A minibinder against a DUF488 domain-containing protein

The binder covers a surface of loops and helices on a DUF488 domain-containing protein from the Microgenomates group. Aromatic and aliphatic side chains lie there among charged and polar ones.

The target sequence is: MVKTKSVQKPANKDDGIRICIMRRIKPKFEFDIWMPTLAPSTKLLKEYHDKKISWSKFEEKFKENVLRKQTEYLDILINIAKKNTITLLCWEETPEKCHRRLVTEKLKKMNPRIKTCIL

The starting binder, 68 residues with three helices, is: QSYPAALALLAYLTPKQFEKWIQDIKDQLAENEGEDLGELEKMNDDYIKFLRKAFKEVLKEKARRANQ

Modelled complex:
Amino acid sequence: MVKTKSVQKPANKDDGIRICIMRRIKPKFEFDIWMPTLAPSTKLLKEYHDKKISWSKFEEKFKENVLRKQTEYLDILINIAKKNTITLLCWEETPEKCHRRLVTEKLKKMNPRIKTCIL
Amino acid sequence: QSYPAALALLAYLTPKQFEKWIQDIKDQLAENEGEDLGELEKMNDDYIKFLRKAFKEVLKEKARRANQ
């Protein structure tokens, strides 16, 4: 099963393996594994936060520059999720404008039998 | 960071996939030119050392099982 969650929410045993997919981490963040290879680039984050691009354009660039190029790591996550619960952690409180949703939707497309819970 | 959870994930990687993952971490960090990455750079270096130690243990365990 693949879950998503804000790193700002308390950790729970039901999270399973907690995988941080943020580009930057802080010592106070609770996670088991840091996987920045699935994070947006600093340039992409800056373009979005400086309002140079819309969220829709951010999605397009993230899918092209990260998800399309990292299928090997996405396959690894699928294989783990067949036997374990994993939780992908980002900063945003809700998933609508967060790459954790985009990663999870890609995993579901790659293997539709994977159960997902996007928070 | 949890060593047992890292071992569980690393068990799915070949040596080639592991080295690619390490290189991708380094490449993403290098994209931060002009930013203050002091503590974060140290955390990344420590994280890579941690992953290499953990992957060594994964390979030792695989070798032990292959000799059964």
């Amino acid at each position: 099963m693949v879950k998503t969650k804000s790193v700002q929410k308390p950790a729970n045993k039901d999270d399973g393996i907690r995988i941080c997919i943020m580009r930057r981490i802080k010592p106070k963040f609770e996670f088991d594994i840091w996987m920045p290879t699935l994070a947006p680039s600093t340039k992409l984050l800056k373009e979005y936060h400086d309002k140079k691009i819309s969220w829709s354009k951010f999605e397009e660039k993230f899918k092209e520059n990260v998800l399309r190029k990292q299928t090997e790591y996405l396959d690894i996550l699928i294989n783990i999720a067949k036997k374990n619960t994993i939780t992908l952690l980002c900063w945003e409180e809700t998933p609508e404008k967060c790459h954790r949703r985009l990663v999870t939707e890609k995993l579901k497309k790659m293997n539709p039998r994977i159960k997902t819970c996007i928070l | 960071q949890s060593y047992p959870a890292a071992l569980a994930l690393l068990a799915y990687l070949t040596p080639k996939q592991f080295e690619k993952w390490i290189q991708d971490i380094k490449d993403q960090l290098a994209e931060n030119e002009g930013e203050d990455l002091g503590e974060l750079e140290k955390m990344n270096d420590d994280y890579i050392k941690f992953l290499r130690k953990a992957f060594k243990e994964v390979l030792k365990e695989k070798a032990r099982r292959a000799n059964q």

Structures and outcomes alike are computed: a prediction, not an assay, decides each verdict. Each mutant is made from the best design so far, the template, and compared with it.

If glutamate 35 is changed to glutamine, the predicted verdict for binding is no change. This binder loop residue only grazes the target's Arg24 and Thr42, and glutamine grazes Arg24 alone. The charge appears to contribute little, and the template stays.

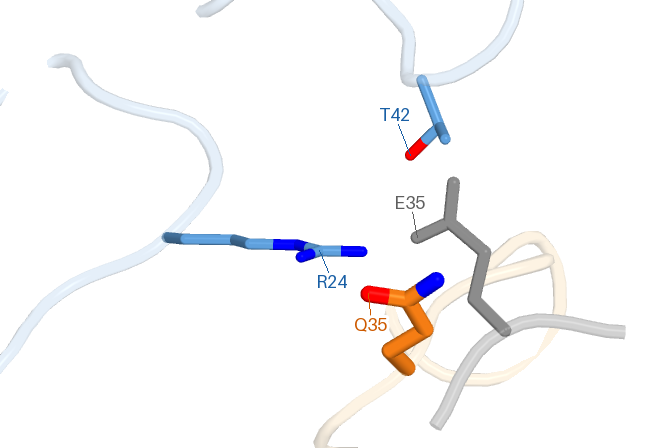
Glutamate 35 to glutamine, with the old side chain gray, the new one orange and target residues Arg24 and Thr42 blue. Throughout, dashed lines are the polar contacts of just the one model drawn; the description keeps to bonds found in a majority of the models.

When leucine 9 is changed to glutamate, the modelled complex is weaker. Leucine, in the first helix, rests against the target's Ile33 and Ile80; with glutamate, the binder cannot be placed reliably. The likely cause is the cost of burying a carboxylate against hydrocarbon. Leucine is retained.

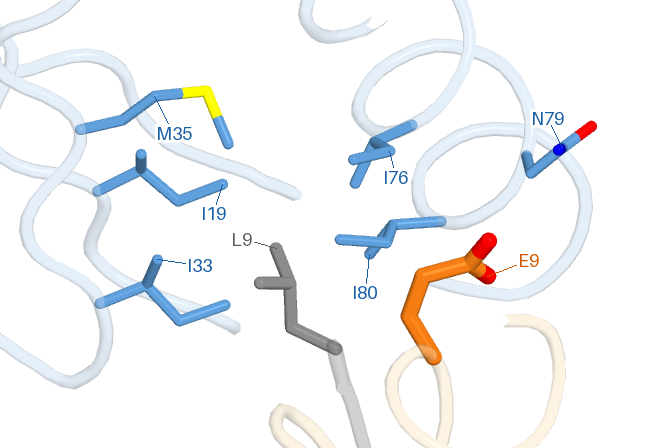
Leucine 9 to glutamate, among target residues including Ile33, Met35, Ile76 and Ile80.

Carrying glutamate 35 to serine, the binder is expected to attach about as firmly. Serine makes no lasting contact, giving up glutamate's light touch on the target's Arg24 and Thr42. The position again seems peripheral, and the edit is set aside.

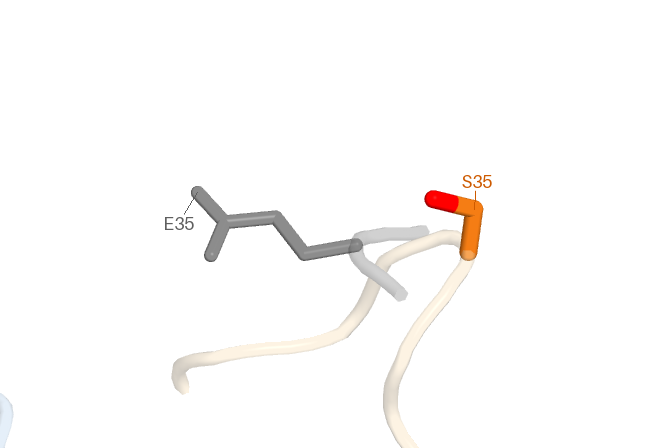
Glutamate 35 to serine, with the old binder laid onto the new pose.

The prediction for glutamine 1 to alanine is probably no real difference in affinity. The terminal glutamine lies against the target's Phe31, whereas alanine only brushes Phe31 and Asp32. That packing looks dispensable, and the template is unchanged.

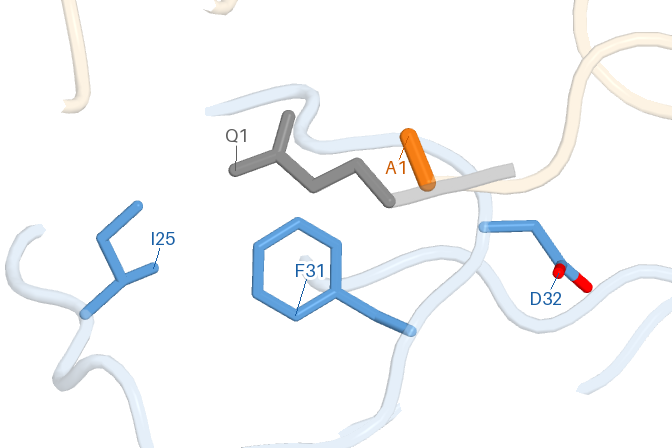
Glutamine 1 to alanine, with target residues Ile25, Phe31 and Asp32.

With leucine 13 changed to methionine, the binder is predicted to bind more readily. From the loop after the first helix, leucine touches the target's Ile76, while the longer, flexible methionine also reaches Tyr73. The pose shifts: binder Leu9 and Tyr12 gain contact with Ile76, and binder Gln17 gains a backbone hydrogen bond with Tyr73 as Trp21 loses its hold there. The benefit may come from this wider resettling. This mutant becomes the template.

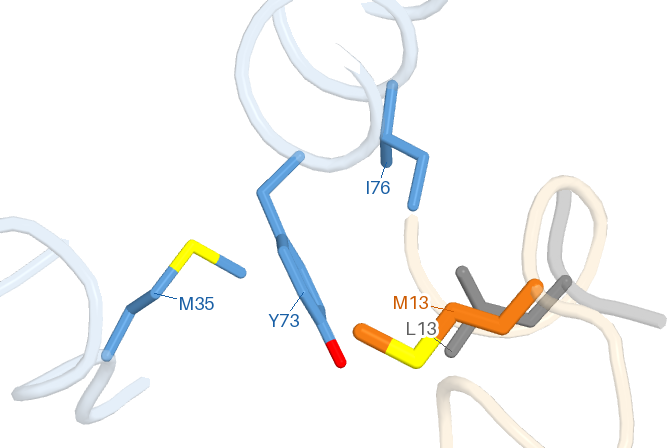
Leucine 13 to methionine, with target residues Met35, Tyr73 and Ile76.

If methionine 13 is changed to lysine, the computed verdict is no change. Lysine keeps neither of methionine's contacts with the target's Tyr73 and Ile76, but binder Trp21 and Asp24 engage Tyr73 again, perhaps compensating. Methionine's own packing is thus unlikely to be the whole reason it outranks leucine. Met13 stays.

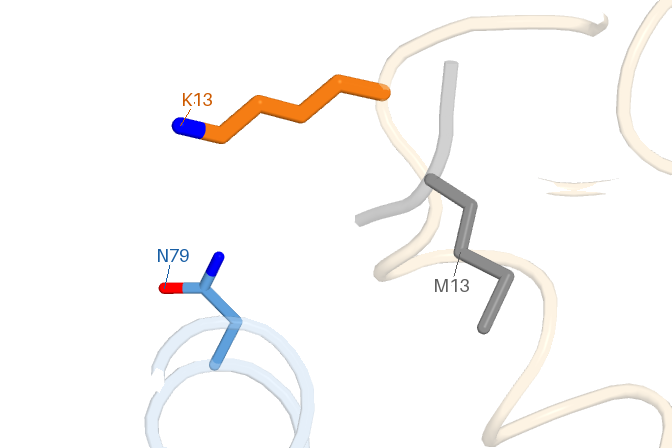
Methionine 13 to lysine, with target residue Asn79 and the old binder laid onto the new pose.

When leucine 29 is changed to tyrosine, the predicted complex is about as tight. Leucine, in the second helix, skims the target's Trp34, and tyrosine finds no steady partner. The larger ring adds no packing of its own and is not adopted.

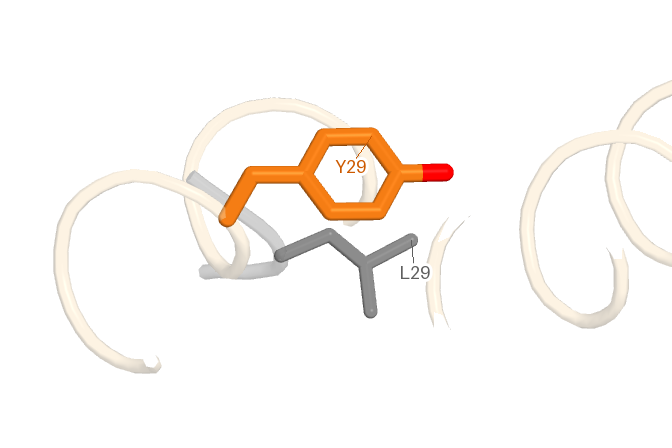
Leucine 29 to tyrosine, with the old binder laid onto the new pose.

Carrying asparagine 44 to valine, the binder is predicted to attach far more firmly. Asparagine, in the third helix, has no stable contact, whereas valine packs against the target's Trp34. A compact nonpolar group plausibly suits the indole better than an amide that needs hydrogen-bond partners. Binder Gln28 and Asn32 also gain hydrogen bonds to the backbone of target Arg23. Val44 joins Met13 in the template.

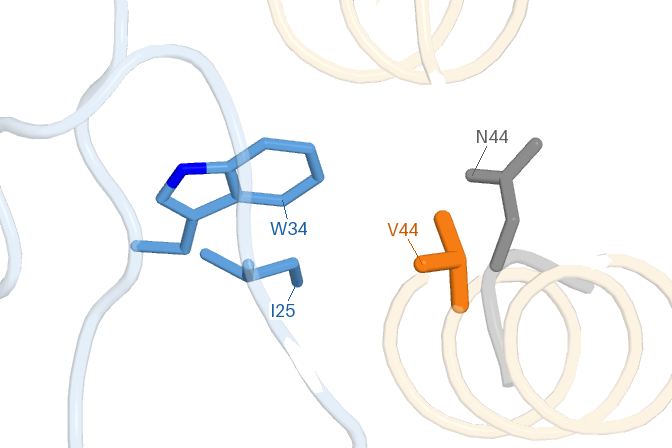
Asparagine 44 to valine, with target residues Ile25 and Trp34.

The computed reading of asparagine 32 to tryptophan is probably no real difference. This loop asparagine hydrogen-bonds to the target backbone at Arg23 and Ile25 and leans on Arg24. Tryptophan keeps only the Arg24 contact, though new packing by binder Met43 and Tyr47 may offset the loss. Asn32 remains.

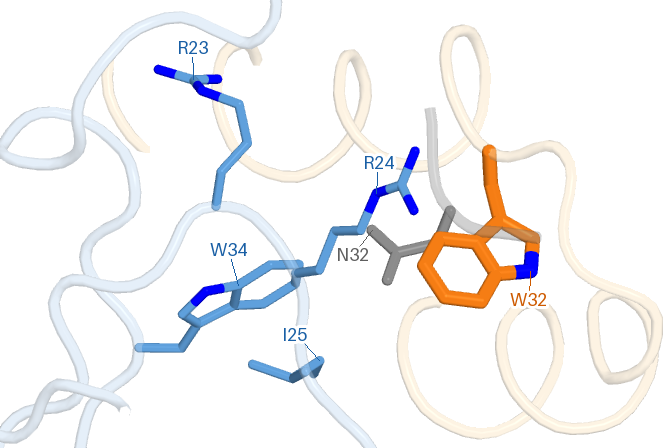
Asparagine 32 to tryptophan, with target residues Arg23, Arg24, Ile25 and Trp34.

With glutamate 31 changed to aspartate, the binder is expected to bind as before. From the second helix, glutamate forms a salt bridge with target Arg23 and a hydrogen bond to Thr42; the shorter aspartate scarcely reaches either. Competition from water may leave these bonds worth little. The template keeps glutamate.

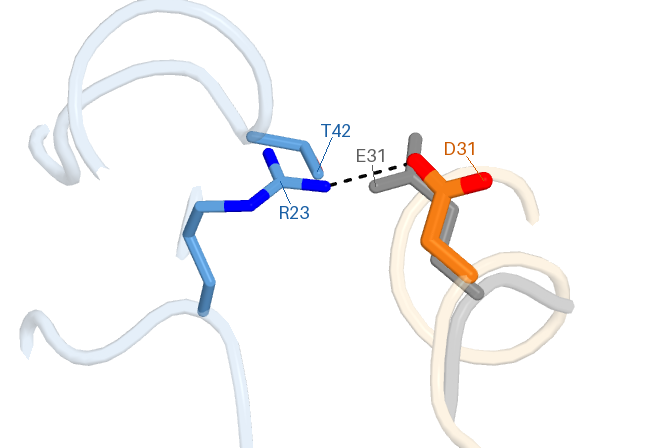
Glutamate 31 to aspartate, with target residues Arg23 and Thr42.

If leucine 29 is changed to phenylalanine, the predicted verdict is impaired binding. Both side chains merely graze the target's Trp34. Binder Asn32 loses its bond to the target's Arg23 backbone, and binder Asp36 its salt bridge with target Lys26, but the Trp32 mutant loses both without penalty. The contacts therefore do not explain the result. Leucine stays.

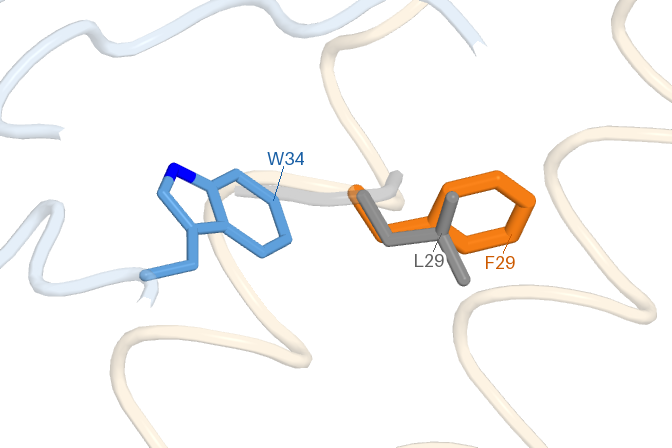
Leucine 29 to phenylalanine, with target residue Trp34.

When glutamine 28 is changed to alanine, the modelled complex is far tighter. Glutamine, in the second helix, hydrogen-bonds to target Arg23 and lies against Arg23, Trp34 and Pro36. Alanine keeps just Trp34 and Pro36, while binder Asp24 gains packing against target Thr37. A methyl group may let the helix seat more snugly without burying an amide, and alanine also favors helix formation. Ala28 enters the template.

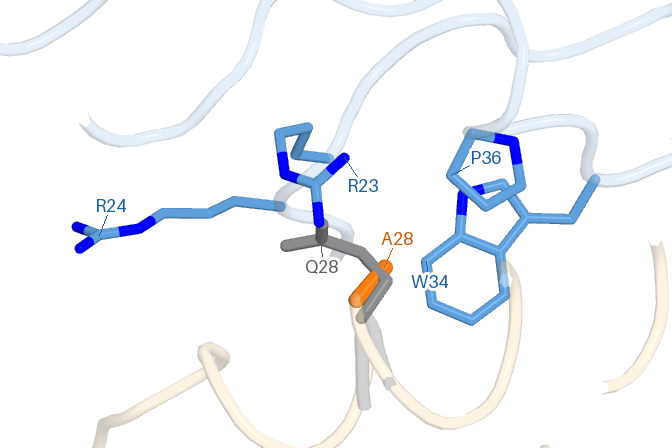
Glutamine 28 to alanine, with target residues Arg23, Arg24, Trp34 and Pro36.

Carrying tyrosine 12 to arginine, the binder is predicted to attach with about equal firmness. At this first-helix position, both residues cover the target's Ile76, Asn79 and Ile80. Arginine's aliphatic stem seems to stand in for the ring, although its charge comes near the like charge of target Lys83. Tyrosine is kept.

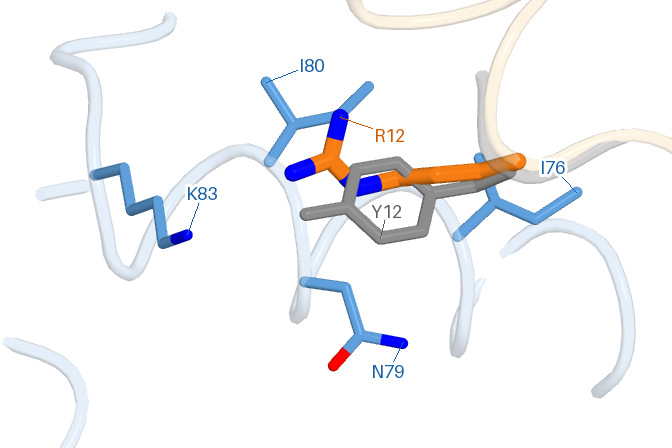
Tyrosine 12 to arginine, with target residues Ile76, Asn79, Ile80 and Lys83.

The prediction for asparagine 32 to glutamine is probably no real change in affinity. The longer amide preserves the contact with target Arg24 and the bond to the Ile25 backbone, losing the bond to Arg23. That bond again appears dispensable, and the template stands.

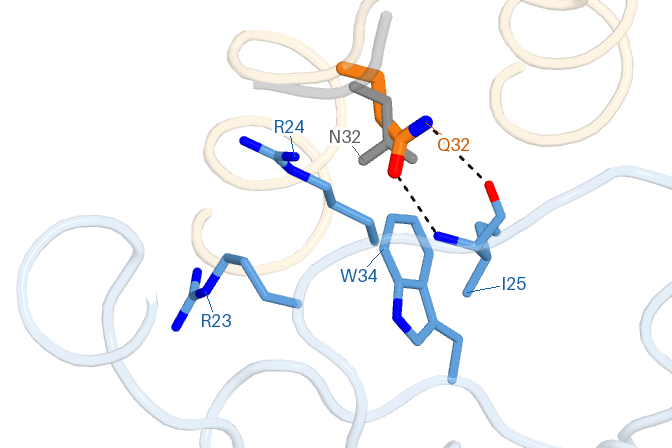
Asparagine 32 to glutamine, with target residues Arg23, Arg24, Ile25 and Trp34.

With glutamate 31 changed to arginine, computed binding is much as before. The salt bridge to target Arg23 and the hydrogen bond to Thr42 give way to glancing contacts with Arg24 and Thr42. Tolerance of a reversed charge suggests that the ion pair matters little. The edit is not carried forward.

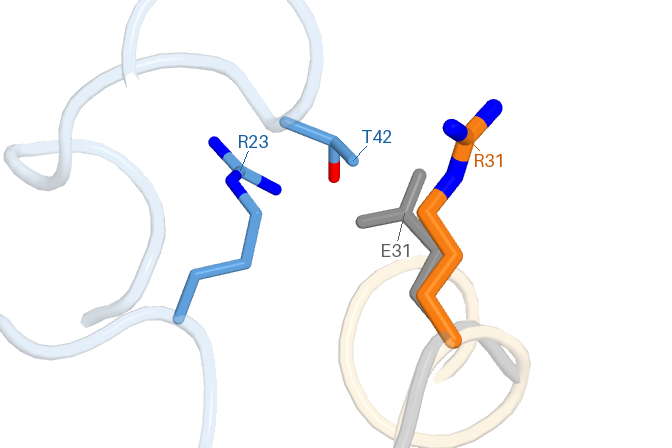
Glutamate 31 to arginine, with target residues Arg23 and Thr42.

If lysine 20 is changed to isoleucine, the expected verdict is no change. Lysine, in the second helix, hydrogen-bonds to target Gln70 and lies along Tyr73, which isoleucine hardly touches. Neither interaction seems essential, and the template retains lysine.

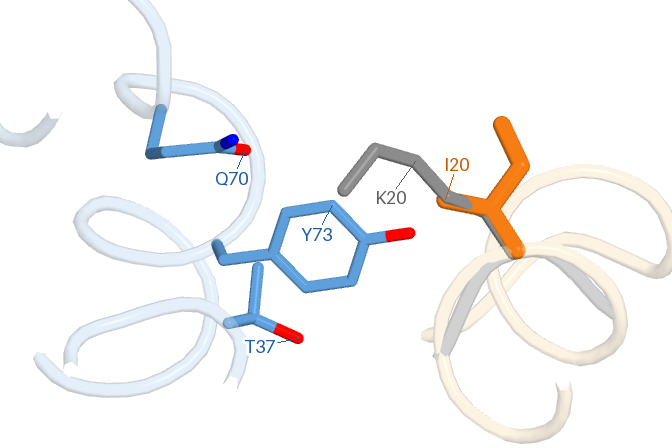
Lysine 20 to isoleucine, with target residues Thr37, Gln70 and Tyr73.

When aspartate 24 is changed to glutamine, the predicted complex is essentially no different in strength. From the second helix, either side chain touches and hydrogen-bonds to the target's Thr37, whose hydroxyl can pair with an amide as well as a carboxylate. Aspartate remains.

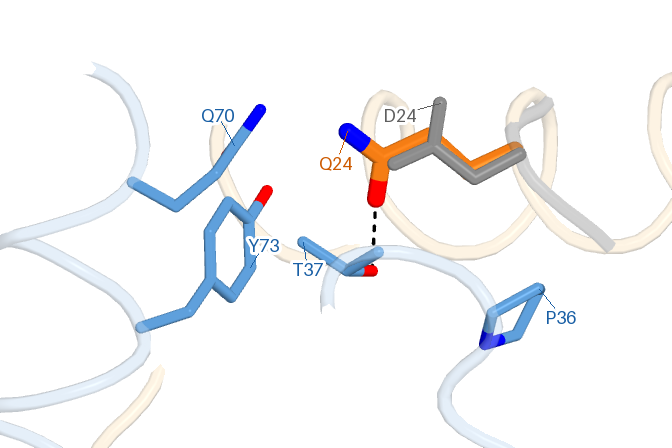
Aspartate 24 to glutamine, with target residues Pro36, Thr37, Gln70 and Tyr73.

The best design overall combines leucine 13 to methionine, asparagine 44 to valine and glutamine 28 to alanine. It ranks far above the start in predicted binding, and its interface is modelled with confidence.

Its sequence is: QSYPAALALLAYMTPKQFEKWIQDIKDALAENEGEDLGELEKMVDDYIKFLRKAFKEVLKEKARRANQ

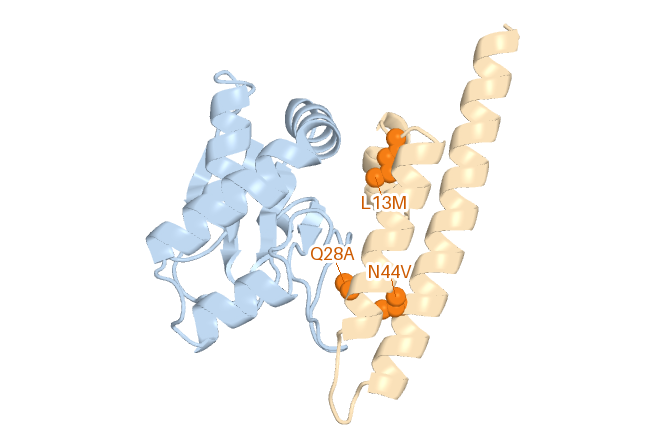
The whole final complex, with the target pale blue, the binder pale orange and the side chains that differ from the start as orange spheres.

The predictions favor a binder that fits nonpolar side chains onto two neighbouring parts of this target. Around the target's Trp34 and Pro36, the largest gains come from compact residues in place of amides, alanine at binder position 28 and valine at 44. Binder Trp21, Ile25 and Tyr47 also meet Trp34, though no edit tests them. On the target patch of Ile33, Met35, Tyr73, Ile76 and Ile80, the predictions favor a hydrophobic residue such as leucine at binder position 9. Position 12 accepts tyrosine or arginine, and at 13 methionine outranks leucine, with the similarly unbranched lysine doing about as well.

The edits tried at binder positions 1, 20, 24, 31, 32 and 35 barely move predicted binding, even when hydrogen bonds or a salt bridge are lost. What the predictions disfavor is a carboxylate at 9, phenylalanine at 29, and a return to leucine at 13, glutamine at 28 or asparagine at 44.